# Changing a nanobody against a bacterial cupin domain-containing protein

The target is a bacterial cupin domain-containing protein: MSAGGQAQFHSQSGLPRGWTRSDLSRWYRTPQPELGRRLIIARNPATHGARQTSQEASVTDTTNPPAQGQILRPSELPTISRAKGVVTQPLVHSDRGSTSLTIGISTFQPGAVIPLHTHNVEEAITILEGEAIAIMNGQETTVRPYDTTFVPPGVPHHFRNDSSSEMRFLWTYGGAHVTRTYVETGQTVEHLSREDRRIAGAPDA

The starting nanobody, numbered sequentially along its chain, is: QVQLVESGGGLVQAGGSLRLSCAASGSISKIQSRGWYRQAPGKQRELVAAIYKRDIILYADSVKGRFTLSRDNAKNTVYLQMNSLKPEDTAVYYCNVNVKDNYWGQGTQVTVSS

Predicted complex (target, then binder):
Amino acid sequence: MSAGGQAQFHSQSGLPRGWTRSDLSRWYRTPQPELGRRLIIARNPATHGARQTSQEASVTDTTNPPAQGQILRPSELPTISRAKGVVTQPLVHSDRGSTSLTIGISTFQPGAVIPLHTHNVEEAITILEGEAIAIMNGQETTVRPYDTTFVPPGVPHHFRNDSSSEMRFLWTYGGAHVTRTYVETGQTVEHLSREDRRIAGAPDA
Amino acid sequence: QVQLVESGGGLVQAGGSLRLSCAASGSISKIQSRGWYRQAPGKQRELVAAIYKRDIILYADSVKGRFTLSRDNAKNTVYLQMNSLKPEDTAVYYCNVNVKDNYWGQGTQVTVSS
């Protein structure tokens, strides 16, 4: 039984004797999912305006193909500029066939910040390296490796790196279609779109 | 699918008060946020005050202590009480409701004379 994990435990190898899946529900409280949310399925912003790639995408519709199992290795994936002093490596996303998760890793240089915003889906962020200031619920909190923030949809939050070293975190969204609404202007954009990166000050946006 | 009706703008002398209201109707059962933004000529639209989920209220630094956001859930209405108004508060004020998409009111002019 994988203690603390979801209820796919095995009684022979992972579960203490007498454990059942109902015992595990008290450790994981699942909020009611927003199953009736109407989302317009849009093209991935990264493919927007890609006229010269029409040959490679000529038979690809805007829906993702059925997902296959993949091992995603950051050392083999491109890094994109997310904001001033922030780069990111998307790992799991709709272009790879994901239907319910969006995941990646971001690196913040000292002094870097992402402006205050909300999302349409849940967010979990786990610190991997360094430390950050997490701002949510009107409060600033120092978070360190393996601390994890959970942010429900519509809750204003952001992160900054006030330290003198790089900070890295794993970000996870509970959905394949992720938006960001910047609190300062009220503008809603697609996650990692050109406009998202431009508002946050990415040098190549 | 969301309709917004704004009221309460106008001309006022510096130091005066105004109260803006915004009533929302239509498909509003899943509101994530609602409040007010403003835009002065030649400037970007900026947050004034908004209420988010879990009753988190945010104010722009420039209005904190002078403006108060409140709501009446029975009427699906938010109010912005603006006290101690300054000429720098002159702008078009927009009601904003975020459900799944952003919805914006038509805007109401607030002019603060010195």
């Amino acid at each position: 039984m994988s203690a603390g994990g979801q209820a796919q435990f095995h009684s022979q190898s992972g579960l203490p004797r007498g454990w059942t899946r109902s015992d595990l529900s008290r450790w994981y409280r699942t909020p009611q999912p927003e199953l009736g949310r109407r989302l317009i399925i849009a093209r991935n912003p990264a493919t927007h305006g890609a006229r010269q790639t029409s040959q490679e995408a000529s038979v690809t519709d805007t829906t993702n193909p059925p997902a296959q199992g993949q091992i995603l290795r950051p050392s083999e994936l491109p890094t994109i500029s997310r904001a001033k002093g922030v780069v990111t490596q998307p790992l799991v996303h709709s272009d790879r066939g994901s239907t319910s998760l969006t995941i990646g890793i971001s690196t913040f240089q000292p002094g870097a910040v992402i402006p205050l915003h909300t999302h349409n889906v849940e967010e979990a962020i786990t610190i991997l390296e360094g430390e950050a200031i997490a701002i949510m619920n009107g409060q600033e909190t120092t978070v360190r490796p393996y601390d994890t923030t959970f942010v429900p949809p519509g809750v204003p939050h952001h992160f900054r790196n006030d330290s003198s070293s790089e900070m890295r975190f794993l970000w996870t969204y509970g959905g394949a279609h992720v938006t960001r609404t910047y609190v300062e202007t009220g503008q809603t954009v697609e996650h990692l779109s050109r406009e998202d990166r431009r508002i946050a000050g990415a040098p190549d946006a | 699918q969301v309709q917004l009706v704004e009221s309460g703008g106008g001309l006022v002398q510096a130091g005066g008060s105004l109260r803006l209201s915004c009533a929302a109707s239509g498909s509003i059962s899943k509101i994530q946020s609602r409040g007010w933004y403003r835009q002065a000529p030649g400037k970007q639209r900026e947050l004034v005050a908004a209420i988010y989920k879990r009753d988190i209220i945010l104010y722009a630094d420039s209005v904190k202590g002078r403006f108060t956001l409140s709501r009446d859930n029975a009427k699906n209405t938010v109010y912005l009480q603006m006290n101690s108004l300054k000429p720098e508060d002159t702008a078009v004020y927009y009601c904003n409701v975020n459900v799944k998409d952003n919805y914006w009111g038509q805007g109401t002019q607030v002019t603060v004379s010195s």

Every verdict on binding here is derived from predicted structures, so structures and outcomes alike are computed rather than measured.

## 1. Y52F and N102R

Binder Y52, in CDR2, rests against target T118, P156 and V183, while N102, in CDR3, hydrogen-bonds to target T188 and the G186 backbone. What follows from Y52F and N102R?

The candidate is predicted to bind far worse than the starting design, which remains the template. No reliable binding pose emerges. The missing hydroxyl or a long arginine at a compact polar site could be responsible.

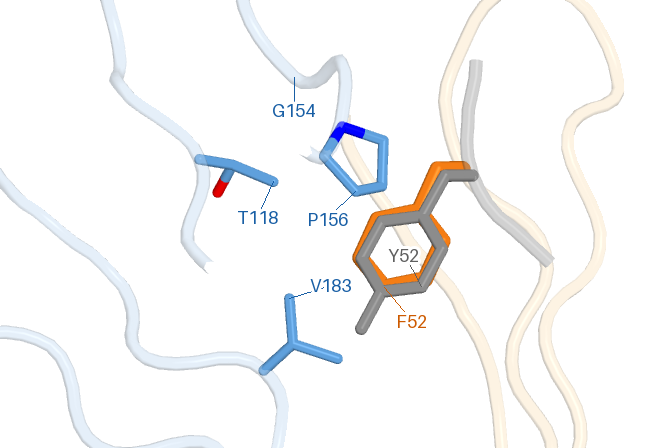
Y52F beside target T118, P156 and V183, with the old side chain gray, the new one orange and target residues blue. The close-ups each come from a single predicted structure, whose polar contacts are dashed; the discussion ignores those that don't recur across predictions.

## 2. Q32R and Y52R

Binder Q32, in CDR1, lies against target G154, and Y52 covers target T118, P156 and V183. How do Q32R and Y52R fare?

They are predicted to be strongly deleterious. The nanobody cannot be placed with confidence, perhaps because this largely nonpolar patch offers little to offset two positive charges.

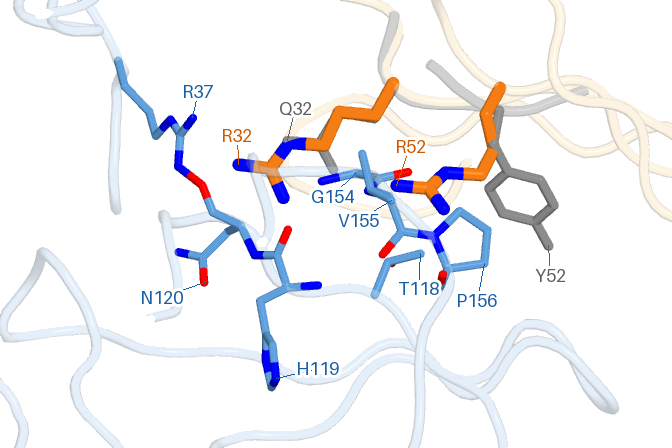
Q32R and Y52R near target T118, N120, G154 and P156.

## 3. Y52N and K100R

What if Y52N removes the ring from target T118, P156 and V183, while K100R alters a CDR3 residue with no consistent contact?

Predicted binding is much worse, and the pose is uncertain. K100R preserves charge, making the lost ring the likelier cause, although the changes are not separated.

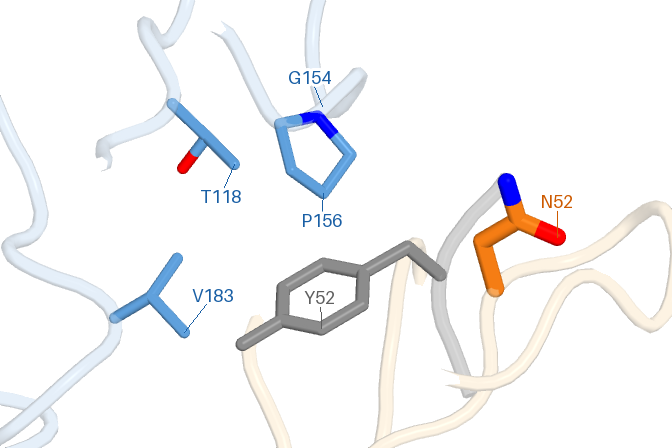
Y52N with target T118, G154, P156 and V183.

## 4. Y52N and I56V

Binder I56, in CDR2, only brushes target N137, V155 and P156. What happens when I56V accompanies the same ring removal, Y52N?

This pair is also predicted to be strongly deleterious, with no dependable pose. Two losses with different conservative partners cast suspicion on Y52N.

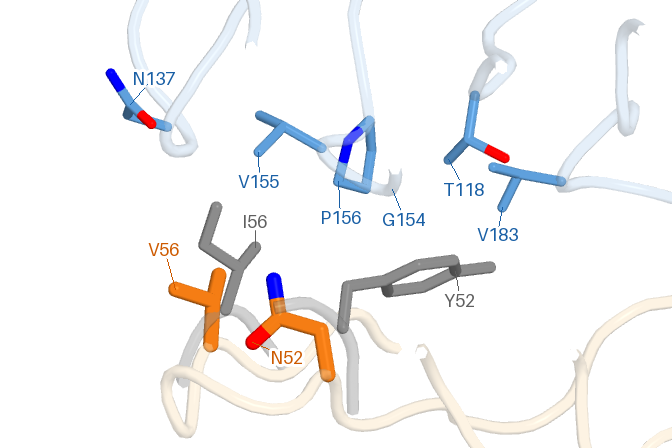
Y52N and I56V near target T118, N137, P156 and V183.

## 5. Y52H and N98R

Y52H alters the ring facing target T118, P156 and V183, and N98R lengthens a CDR3 residue that grazes target T181 and T188. How does the candidate compare?

It is predicted to bind far worse. Its placement is unresolved, so contacts cannot show whether the smaller, more polar ring or the bulky arginine is at fault.

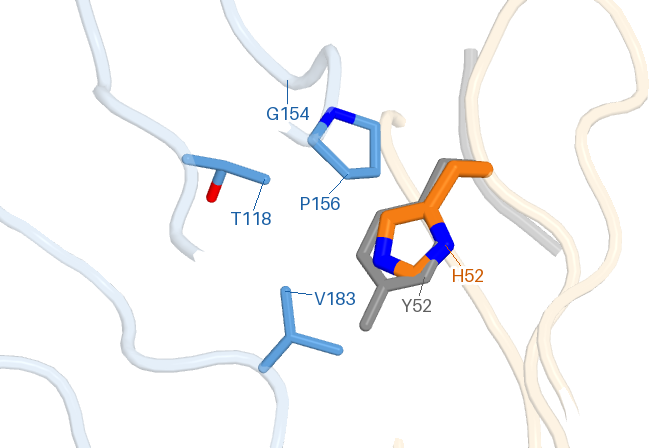
Y52H beside target T118, G154, P156 and V183.

## 6. Y52L and N98P

What comes of Y52L, at the contact with target T118, P156 and V183, together with N98P, at the faint contact with target T181 and T188?

The prediction is again strongly deleterious, leaving the original template in place. No convincing pose forms. Leucine may fit differently from a flat ring, and proline may distort CDR3.

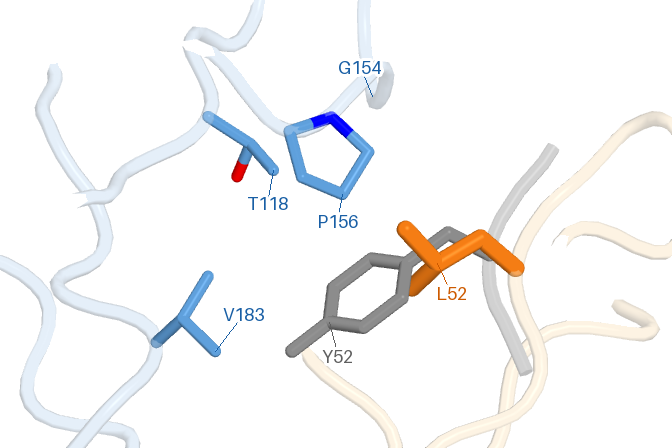
Y52L with target T118, G154, P156 and V183.

## 7. R54I and I56Y

In CDR2, binder R54 skims target P152 and V155, and I56 skims target N137, V155 and P156. What do R54I and I56Y do?

The candidate is predicted to bind far better and becomes the template. I54 settles against target N137, while Y56 meets target N137, G138 and P156 and hydrogen-bonds to the G138 backbone.

Elsewhere, binder Q32 gains target P153, and N102 hydrogen-bonds to target T181. Binder Y52 loses target T118 and V183, and L58 loses target P156. Closer packing around target N137 plausibly outweighs these losses, though neither change can be credited alone.

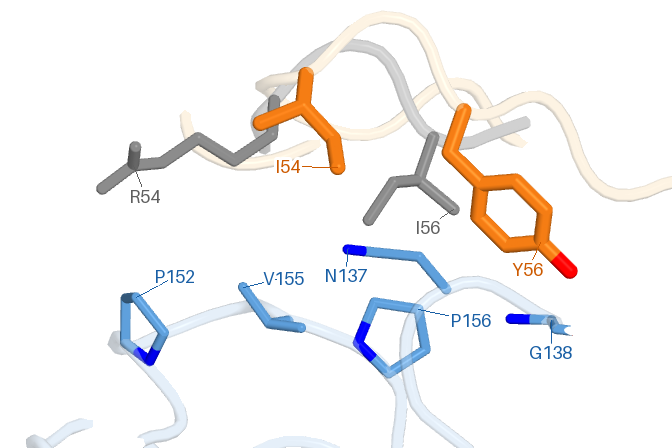
R54I and I56Y among target N137, G138, P152, V155 and P156.

## 8. Y52D and K100G

Binder Y52 now rests on target P156, and K100 just reaches target N120. What is the effect of Y52D with K100G?

The pair is predicted to be beneficial, and both changes enter the template. In a shifted pose, D52 hydrogen-bonds to target N137, and G100 lightly contacts target H119, N120, P153 and G154. Binder Q32 trades target P153 for V155, and framework R45 gains a hydrogen bond to the target G186 backbone. Binder Y56 leaves target P156, and N102 loses its bond to target T188.

The ring at position 52 may have become dispensable once CDR2 found other contacts, and glycine may help CDR3 adjust.

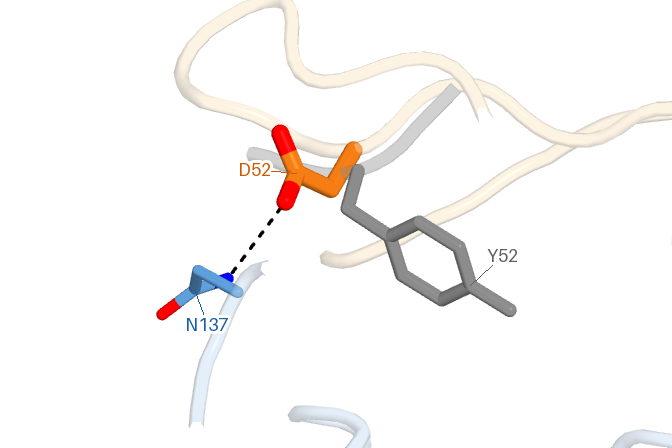
Y52D beside target N137.

## 9. S33F and Y56S

Binder S33, in CDR1, grazes target G154, whereas Y56 lies against target N137 and G138. How do S33F and Y56S affect the design?

Predicted binding is better, and this candidate becomes the template. The pose moves, with F33 against target P156 and V183 and S56 only brushing target N137 and G138. Phenylalanine covers nonpolar surface once occupied by binder Y52, which probably more than repays the packing lost at position 56.

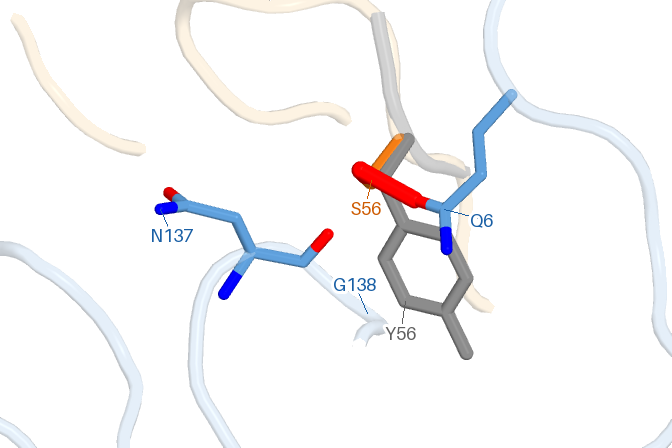
Y56S near target Q6, N137 and G138.

## 10. S56Y and N102S

Binder S56 has faint contact with target N137 and G138, and N102 hydrogen-bonds to target T181. What results from S56Y and N102S?

Together they are predicted to be neutral, so the template stays. As the pose shifts, Y56 regains packing with target N137 and G138, but S102 merely grazes target T188. Binder N98 gains packing with target T118, and R45 loses its bond to target G186. Gains and losses may cancel, or each may be small.

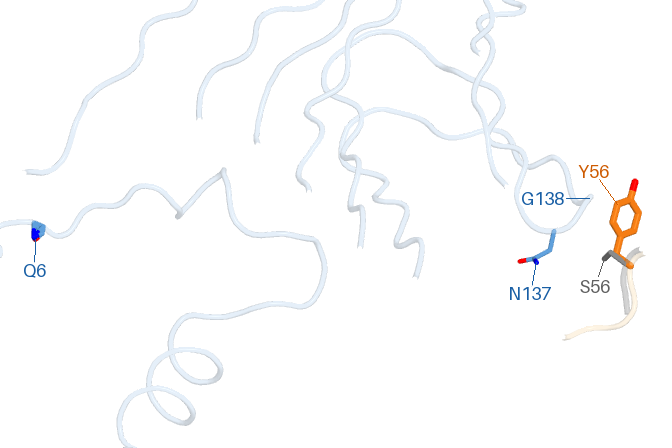
S56Y near target Q6, N137 and G138.

## 11. D52P and I57T

Binder D52 now only just reaches target N137, and I57, also in CDR2, has no lasting contact. How does a candidate with D52P and I57T fare?

It is predicted to bind much worse and has no trustworthy pose. Lost contacts hardly explain this. Proline's constrained backbone or the more polar threonine might disturb the shape of CDR2.

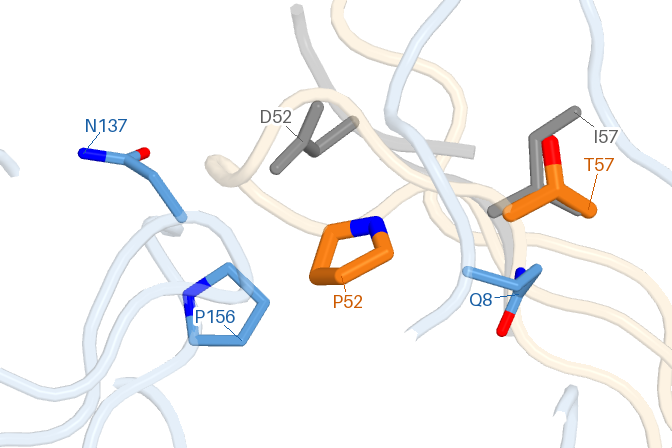
D52P and I57T with target Q8, N137 and P156.

## 12. D52F and I54F

Binder D52 and I54 both meet target N137, the former only lightly. What happens with D52F and I54F?

The changes are predicted to be strongly deleterious. In an altered pose, F52 occupies target T118, P156 and V183, and F54 lies against target P152 and V155. Binder F33 leaves target P156 and V183 for T118, while Q32 gains a hydrogen bond to the target N120 backbone. The rings at 33 and 52 appear to compete for one patch, and neither changed residue keeps hold of target N137.

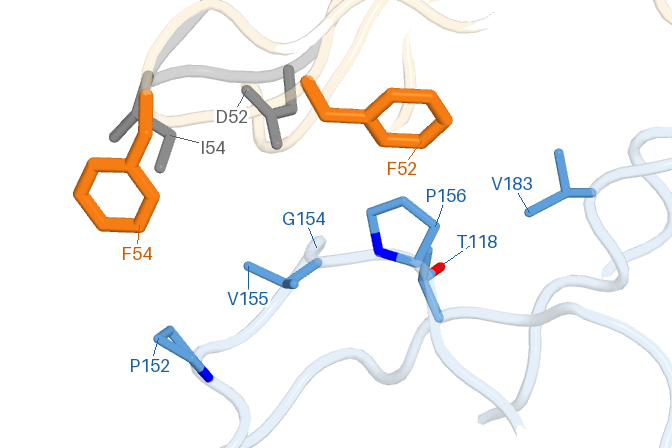
D52F and I54F among target T118, P152, V155, P156 and V183.

## 13. I54Y and D55S

Binder I54 leans on target N137, while its CDR2 neighbor D55 has no regular partner. What do I54Y and D55S bring?

The candidate is predicted to bind worse. Neither new residue makes a consistent contact, and binder N98 loses its packing with target G154. Giving up the contact with target N137 is a plausible contributor.

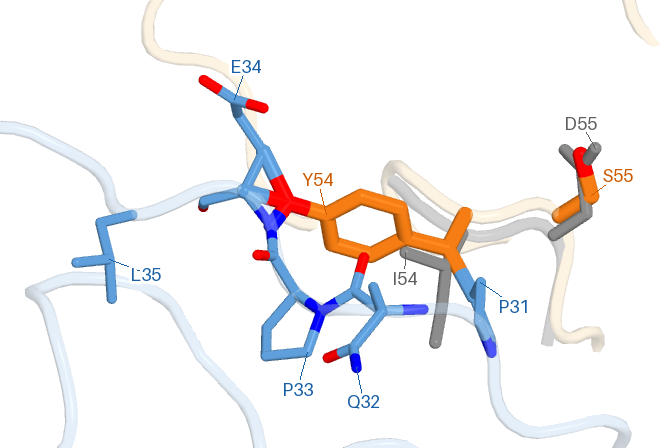
I54Y and D55S with target residues P31 through L35.

## 14. L58D and D101T

Binder L58, in CDR2, brushes target L116 and V183, and D101, in CDR3, brushes target N120. How do L58D and D101T compare with the template?

Binding is predicted to be far worse, with no settled pose. Aspartate may be costly beside nonpolar target residues, though D101T could also matter.

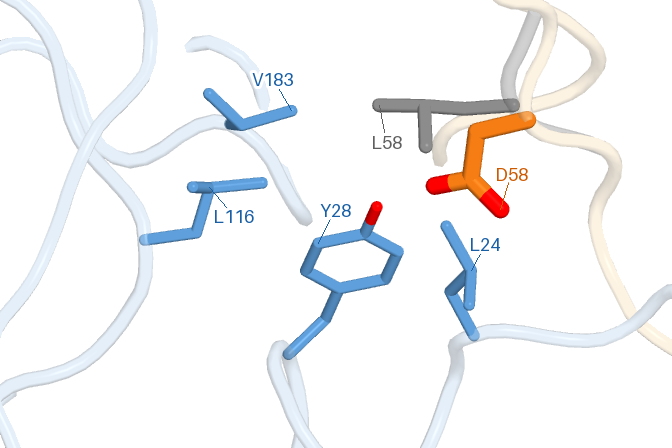
L58D near target L24, Y28, L116 and V183.

## 15. L58K and N98S

Binder L58 lightly contacts target L116 and V183, while N98 now hydrogen-bonds to target T118 and rests against G154. What follows from L58K and N98S?

A strongly deleterious effect is predicted, and the binder has no reliable placement. Either charge may be unwelcome at position 58, but serine may also be too short to keep the bond to target T118.

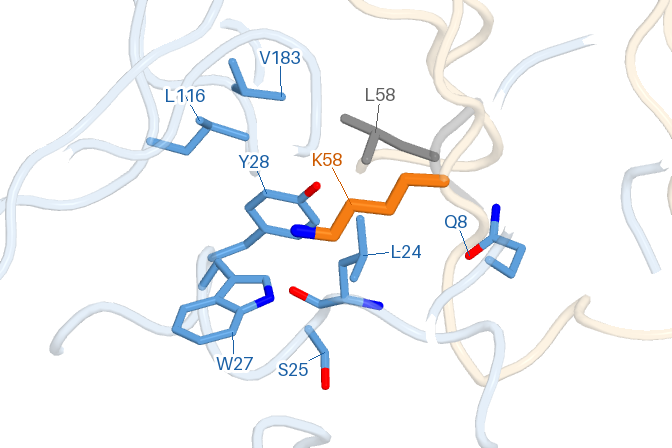
L58K near target L24, Y28, L116 and V183.

## 16. K30R and S56Y

Binder K30, in CDR1, makes no stable contact, and S56 skims target N137 and G138. What is the effect of K30R with S56Y?

The prediction is neutral, and the template is kept. The pose shifts and Y56 again lies against target N137 and G138. That packing seems to add little here, which suggests that F33 drives the gain in candidate 9.

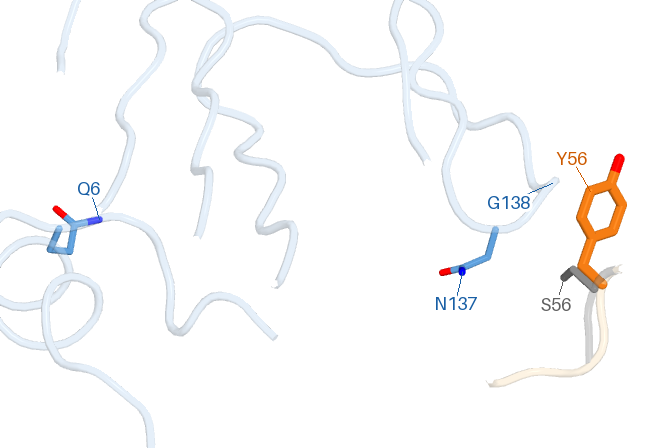
S56Y beside target Q6, N137 and G138.

## 17. F33L and N102D

Binder F33 covers target P156 and V183, and N102 hydrogen-bonds to target T181. How does the design respond to F33L and N102D?

It is predicted to bind far worse, without a credible pose. Leucine lacks the broad ring face, and aspartate replaces a hydrogen-bond donor with a charge, so either could be the cause.

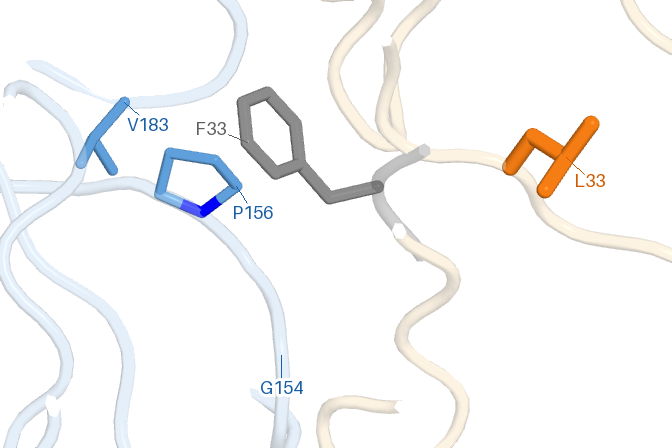
F33L beside target G154, P156 and V183.

## 18. I54F and L58I

Binder I54 rests on target N137, and L58 grazes target L116 and V183. What comes of I54F and L58I?

The pair is predicted to be neutral and is not carried forward. Despite a shift in pose, F54 keeps the contact with target N137, and I58 brushes target L116. This tolerance of F54 points toward D52F, or the combination of rings, as the problem in candidate 12.

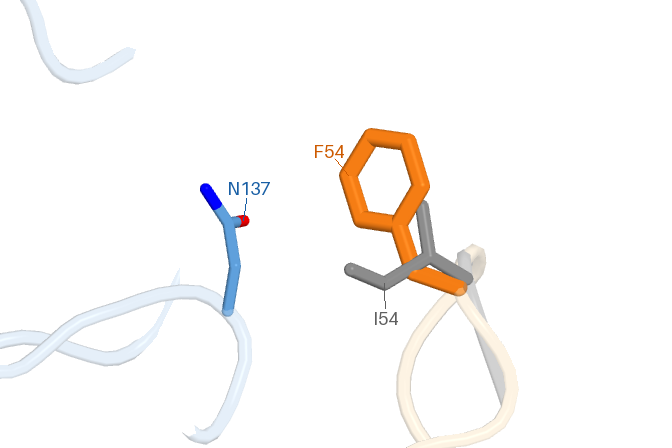
I54F beside target N137.

## What the predictions favor

The best design is candidate 9, which carries S33F, Y52D, R54I, I56S and K100G and is predicted to bind far better than the start, with a confidently modelled interface.

Its sequence is: QVQLVESGGGLVQAGGSLRLSCAASGSISKIQFRGWYRQAPGKQRELVAAIDKIDSILYADSVKGRFTLSRDNAKNTVYLQMNSLKPEDTAVYYCNVNVGDNYWGQGTQVTVSS

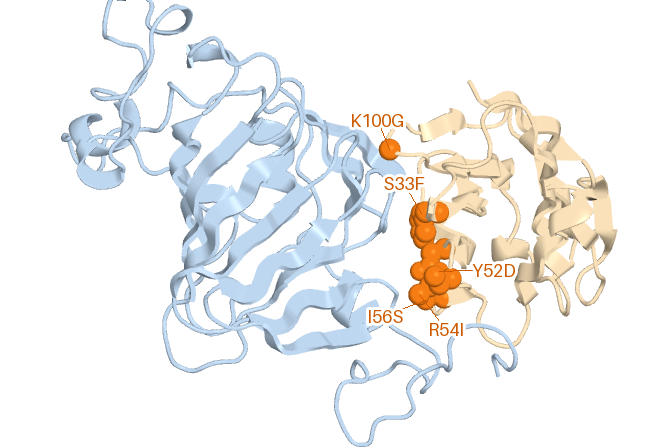
The final complex, with the target pale blue, the binder pale orange and side chains that differ from the start as orange spheres.

The predictions favor a single aromatic ring on target P156 and V183, supplied by binder F33, with Q32 alongside on target G154 and V155. At binder position 54 they favor a nonpolar side chain, isoleucine or phenylalanine, against target N137. In this setting, aspartate suits position 52, glycine suits 100, and 56 accepts serine or tyrosine.

Short polar side chains supply the CDR3 hydrogen bonds, from N98 to target T118 and from N102 to target T181. Framework Y37, Q44, R45, L47 and W104 hold target residues V183 through G186. Binder K64 forms a salt bridge with target D23, although binder D61 puts a like charge nearby. These framework positions remain untested.

The changes to avoid, all inferred from pairs, are a competing ring or proline at 52, tyrosine at 54, a charge at 58, a smaller replacement for F33, substitution of N98 and a charge at 102.